Q: How can a nanobody grip a site that mixes greasy side chains, histidines, exposed backbone and charges of both signs? The target is 5-hydroxyisourate hydrolase from Galeoidea, possibly one domain of it.

Target sequence: MSAQRLLHIQDHLKIKKNNFPDHKMSQSPLTTHILNTAQGIPAAHVTVSVVRLEDKAWREIARGVTNSDGRCPGLLTSETFVPGIYKMKFAVDEYWQSLNLASFYPYIEVVFNISDASQKYHIALLLSPFSYSTYRGS

Starting nanobody: QVQLVESGGGLVQAEGSLRLSCLVSGDGFNAEMIGWYRQAPGKQREFVARILLGVLLFYADSVRGRFTISKDNSKKTLYLQMGSLQPEDTAVYYCRLDDAEAYWGQGTQVTVSS

A: It has to match each patch, since burying a polar group without a partner is costly. Every structure and binding effect here comes from computation rather than experiment. Numbering is sequential along each chain, not by an antibody scheme.

Q: The starting nanobody is our working design. What does Ala100→Gly in its CDR3 loop do?

A: It is predicted to diminish binding sharply. Ala100 rests against target His122 and hydrogen-bonds through its backbone to target Arg71. Glycine removes the methyl group and probably loosens the loop, though this mutant cannot be placed reliably on the target.

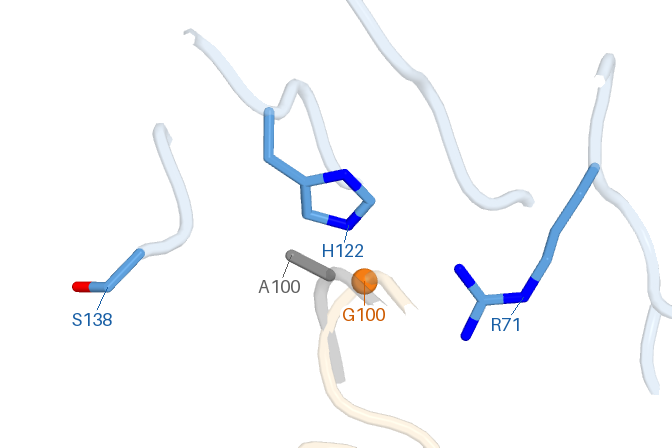
Ala100→Gly laid onto the earlier pose, with the old residue gray, the new orange, and target Arg71, His122 and Ser138 blue. These views use one predicted model apiece and draw its polar contacts as dashes; the description keeps to bonds found in a majority of the models.

Q: And next door, Asp99→Met?

A: A large boost in binding is predicted, and this becomes the working design. Aspartate offers only a backbone hydrogen bond to target Arg71. Methionine keeps it and also lies against target Ser138, so a flexible, uncharged chain seems to make better use of this spot.

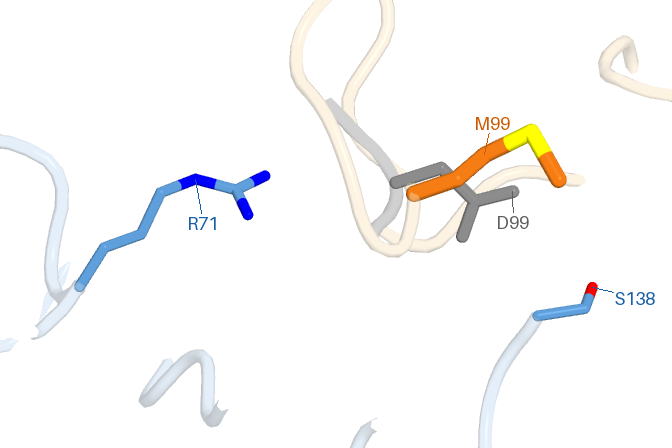
Asp99→Met beside target Arg71 and Ser138.

Q: What about Arg96→Tyr, also in CDR3?

A: Predicted binding diminishes greatly. Arg96 forms a salt bridge with target Asp69, despite the like charge of target Arg71 nearby. Neutral tyrosine cannot supply that pairing, a likely cause, although the mutant's pose is uncertain.

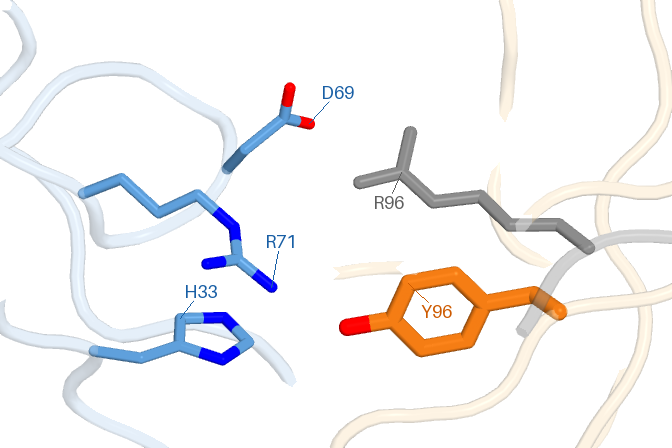
Arg96→Tyr with target His33, Asp69 and Arg71.

Q: In CDR2, how does Arg50→Trp fare?

A: It is expected to diminish binding severely. Arginine's hydrogen bond to the target Gly40 backbone gives way to packing against target Leu35, Asn36, Thr37, Gly40 and Ile41. The nanobody shifts and gains contacts elsewhere, but its Leu52 and Phe58 lose Gly40, and Phe58 also loses target Gln39. The bulky ring apparently disrupts its neighbors' fit.

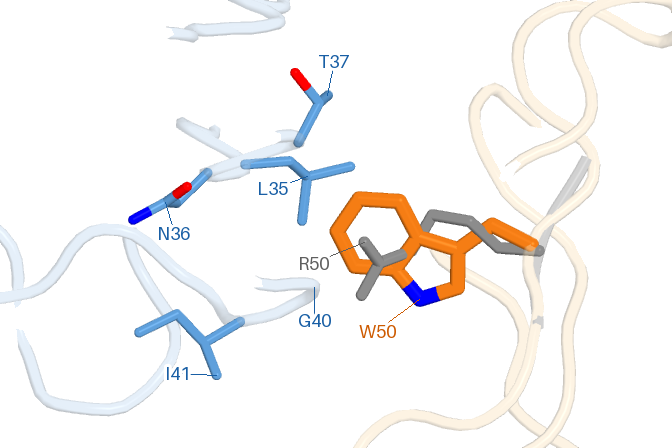
Arg50→Trp near target Leu35, Thr37, Gly40 and Ile41, with the old binder laid onto the new pose.

Q: What happens with Phe58→Arg in CDR2?

A: Modelled binding is much diminished. The phenyl ring covers target Gln39 and Gly40, whereas arginine hydrogen-bonds to the Gln39 backbone. Glycine leaves its backbone open to a flat ring, and neither the new bond nor added packing by binder Met33 and Leu56 seems to replace that fit.

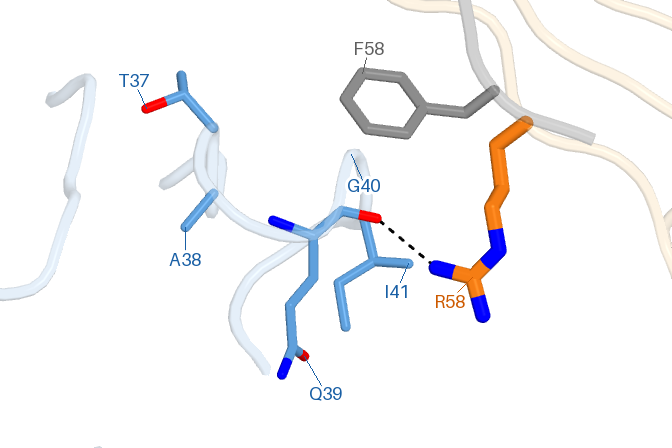
Phe58→Arg alongside target Thr37 through Ile41.

Q: And Gly28→Phe in CDR1?

A: This mutation is predicted to boost binding and joins the working design. Neither residue touches the target steadily, so direct contacts do not explain it. Binder Glu32 gains packing against target His33, perhaps through a change in loop shape.

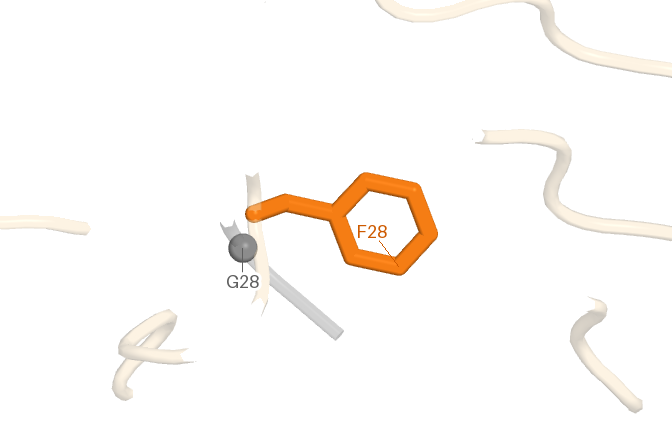
Gly28→Phe, with no target residue close enough to draw.

Q: What does Arg50→Ser do?

A: It is predicted to diminish binding strongly. Serine still hydrogen-bonds to the target Gly40 backbone, but the nanobody moves. Despite new contacts elsewhere, its Glu32 and Met99 stop packing against target His33 and Ser138, respectively. Arginine's length may let it make the bond from the spacing that suits the other loops.

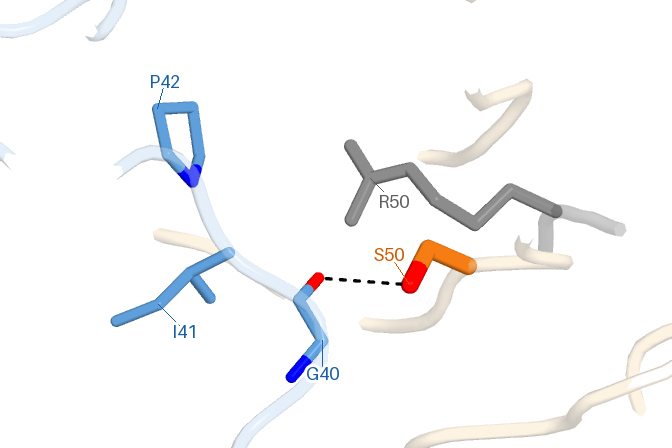
Arg50→Ser near target Gly40, Ile41 and Pro42.

Q: How about Phe58→Leu?

A: Computed binding diminishes. Leucine only grazes target Gln39, Gly40 and Ile41, where the ring sat against the first two. Being hydrophobic is apparently not enough without the broad aromatic face.

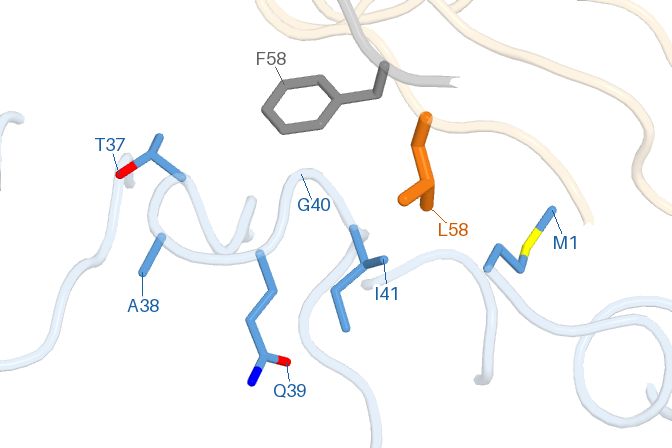
Phe58→Leu with target residues including Gln39, Gly40 and Ile41.

Q: Back in CDR3, what comes of Ala100→Leu?

A: Binding is predicted to diminish steeply. In the working design, Ala100 contacts target Arg71 and His122 and shares a backbone-to-backbone hydrogen bond with target Ser138. Leucine trades that bond for packing against target Gly137 and Ser138, the pose shifts, and binder Met99 loses Ser138. The space seems too tight for it.

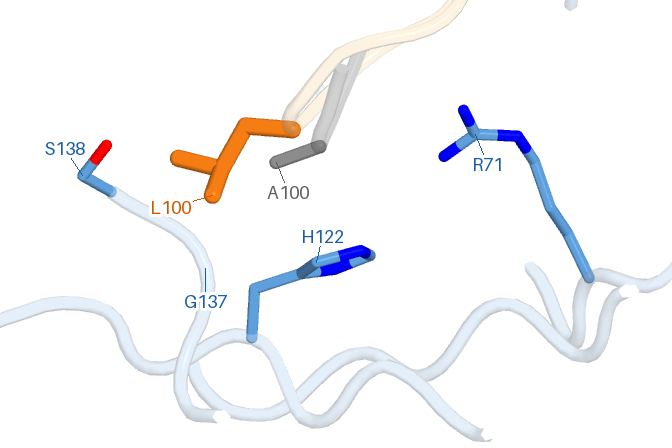
Ala100→Leu among target Arg71, His122, Gly137 and Ser138.

Q: And Leu52→Tyr in CDR2?

A: Predicted binding is essentially unchanged, so leucine stays. Tyrosine keeps the contacts with target Thr37 and Gly40, adds Leu35 and Ile41, and hydrogen-bonds to the Ile41 backbone. However, binder Met33 and Glu32 lose their packing against target Leu35 and His33, which may cancel the gain.

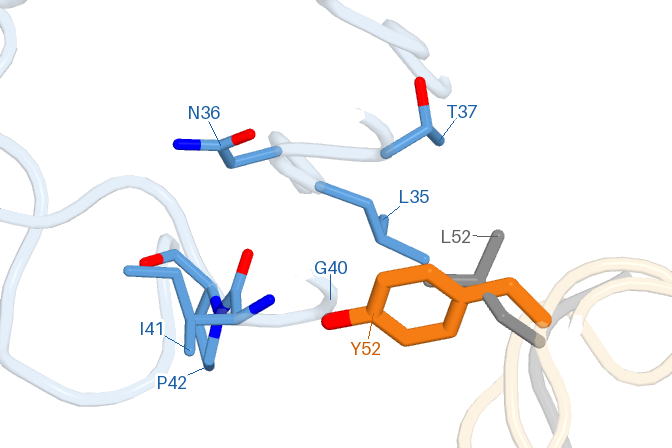
Leu52→Tyr near target Leu35, Thr37, Gly40 and Ile41.

Q: What is the effect of Glu32→Thr in CDR1?

A: It is predicted to diminish binding. Glutamate hydrogen-bonds to two target histidines, His33 and His122. Threonine makes neither bond and merely brushes target His33, Leu35 and Tyr135, probably lacking the reach and the paired oxygens to bridge them.

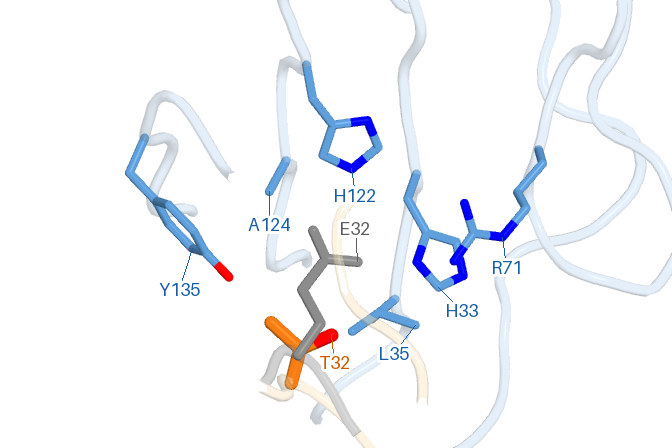
Glu32→Thr with target residues including His33, Leu35, His122 and Tyr135.

Q: And its neighbor, Met33→Leu?

A: Modelled binding holds about level, and methionine remains. Both side chains lean on target Leu35, suggesting that either can serve this greasy patch, although binder Glu32 loses its packing against target His33.

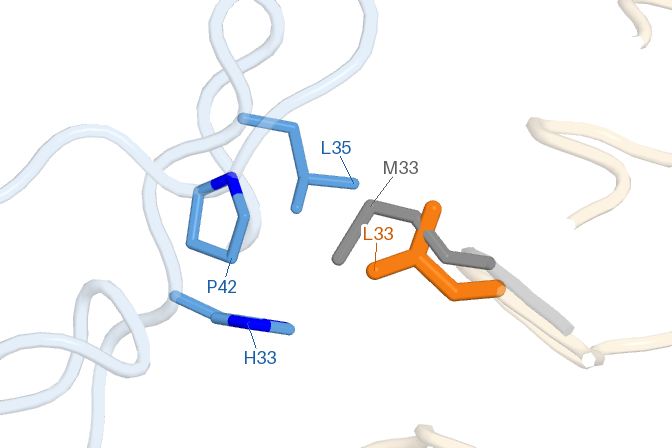
Met33→Leu beside target His33, Leu35 and Pro42.

Q: How does Ala100→Thr turn out?

A: Diminished binding is predicted. Threonine preserves the contacts with target Arg71 and His122 and bonds to the target Ser138 backbone, but alanine's backbone-to-backbone bond is gone. Binder Met99 again loses Ser138, so even modest extra bulk may crowd this corner.

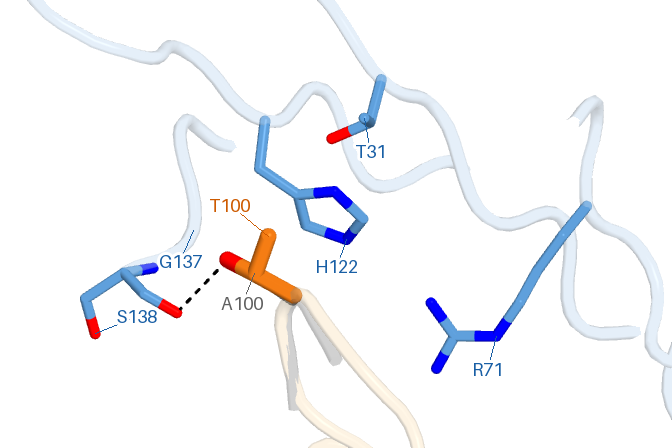
Ala100→Thr near target Arg71, His122 and Ser138, with the old binder laid onto the new pose.

Q: What about Arg96→Trp?

A: It is expected to diminish binding greatly, and no dependable pose emerges. Like tyrosine, tryptophan cannot form the salt bridge to target Asp69. Lost charge, aromatic bulk or both could be responsible.

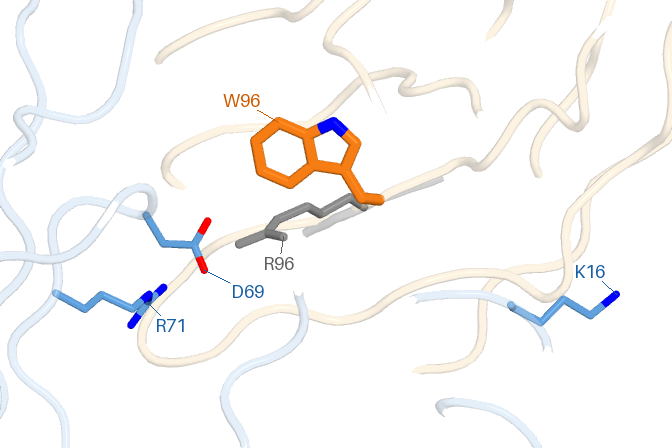
Arg96→Trp with target Lys16, Asp69 and Arg71.

Q: Met99→Asp restores the starting residue. What follows?

A: Predicted binding diminishes, so methionine is retained. The backbone bond to target Arg71 survives while the packing against target Ser138 disappears, supporting the idea that this contact is what methionine contributes.

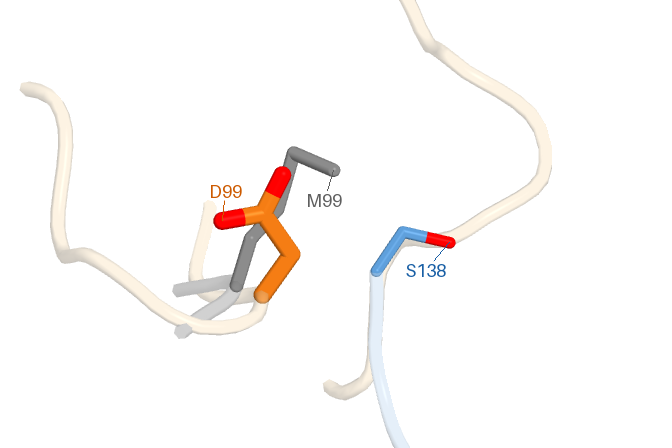
Met99→Asp beside target Ser138.

Q: What does Leu52→Ile do?

A: It is predicted to boost binding, and the working design takes it on. Isoleucine stays against target Gly40 but gives up target Thr37, which binder Leu56 now touches. Branching nearer the backbone may let the two share this surface better, even though binder Glu32 loses packing against target His33.

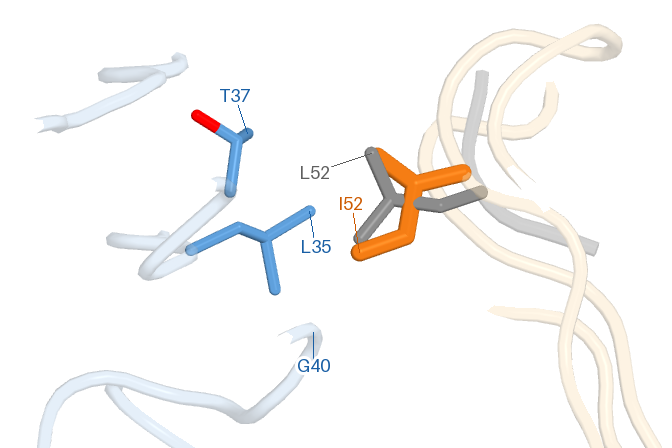
Leu52→Ile near target Leu35, Thr37 and Gly40.

Q: And Phe58→Tyr?

A: There is no appreciable change in predicted binding, and phenylalanine stays. The ring still covers target Gln39 and Gly40, while tyrosine adds a hydrogen bond to the target Thr37 backbone. That bond may only repay the cost of taking the hydroxyl out of water.

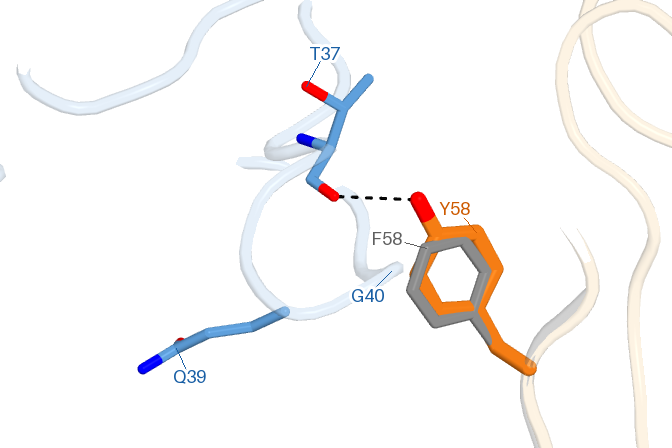
Phe58→Tyr by target Thr37, Gln39 and Gly40, with the old binder laid onto the new pose.

Q: How does Met99→Tyr fare?

A: Computed binding diminishes sharply. Tyrosine retains the backbone bond to target Arg71 but loses target Ser138. A rigid ring presumably cannot settle where methionine bends to fit, though that contact alone may not explain so large a drop.

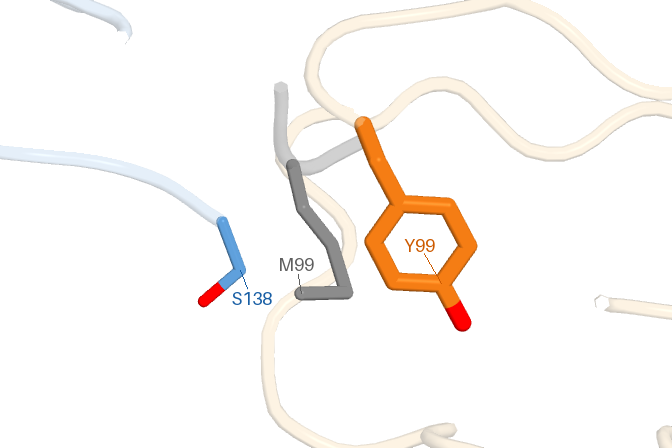
Met99→Tyr beside target Ser138.

Q: Which design is best overall?

A: The one carrying Gly28→Phe + Leu52→Ile + Asp99→Met. Together these are predicted to boost binding greatly over the start, with a confidently modelled interface.

Final nanobody: QVQLVESGGGLVQAEGSLRLSCLVSGDFFNAEMIGWYRQAPGKQREFVARIILGVLLFYADSVRGRFTISKDNSKKTLYLQMGSLQPEDTAVYYCRLDMAEAYWGQGTQVTVSS

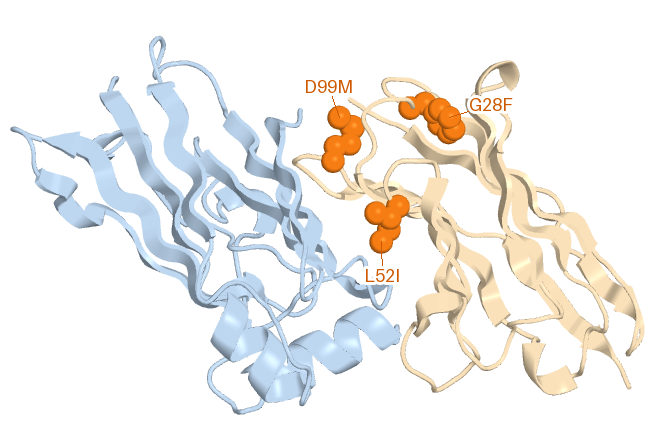
The final complex, with the target pale blue, the binder pale orange and the side chains that differ from the start as orange spheres.

Q: So what does this target want from a binder?

A: The predictions favor polar anchors with enough reach: binder Glu32 between target His33 and His122, binder Arg96 paired with target Asp69, and binder Arg50 extending to the target Gly40 backbone. Binder Asp98 also forms a salt bridge with target Arg71, though no mutant tests it.

Around those anchors, they favor closely fitting nonpolar side chains on the binder: methionine or leucine at 33 against target Leu35, isoleucine at 52 and phenylalanine or tyrosine at 58 over target Gly40, flexible methionine at 99 beside target Ser138, and small alanine at 100 against target His122. Binder Phe28 appears to help indirectly.

They disfavor aromatics at 96, threonine at 32, tryptophan or serine at 50, losing the ring at 58, aspartate or tyrosine at 99, and either shrinking or enlarging alanine at 100. Extra contacts at one position are no guarantee of better predicted binding when they cost other residues theirs.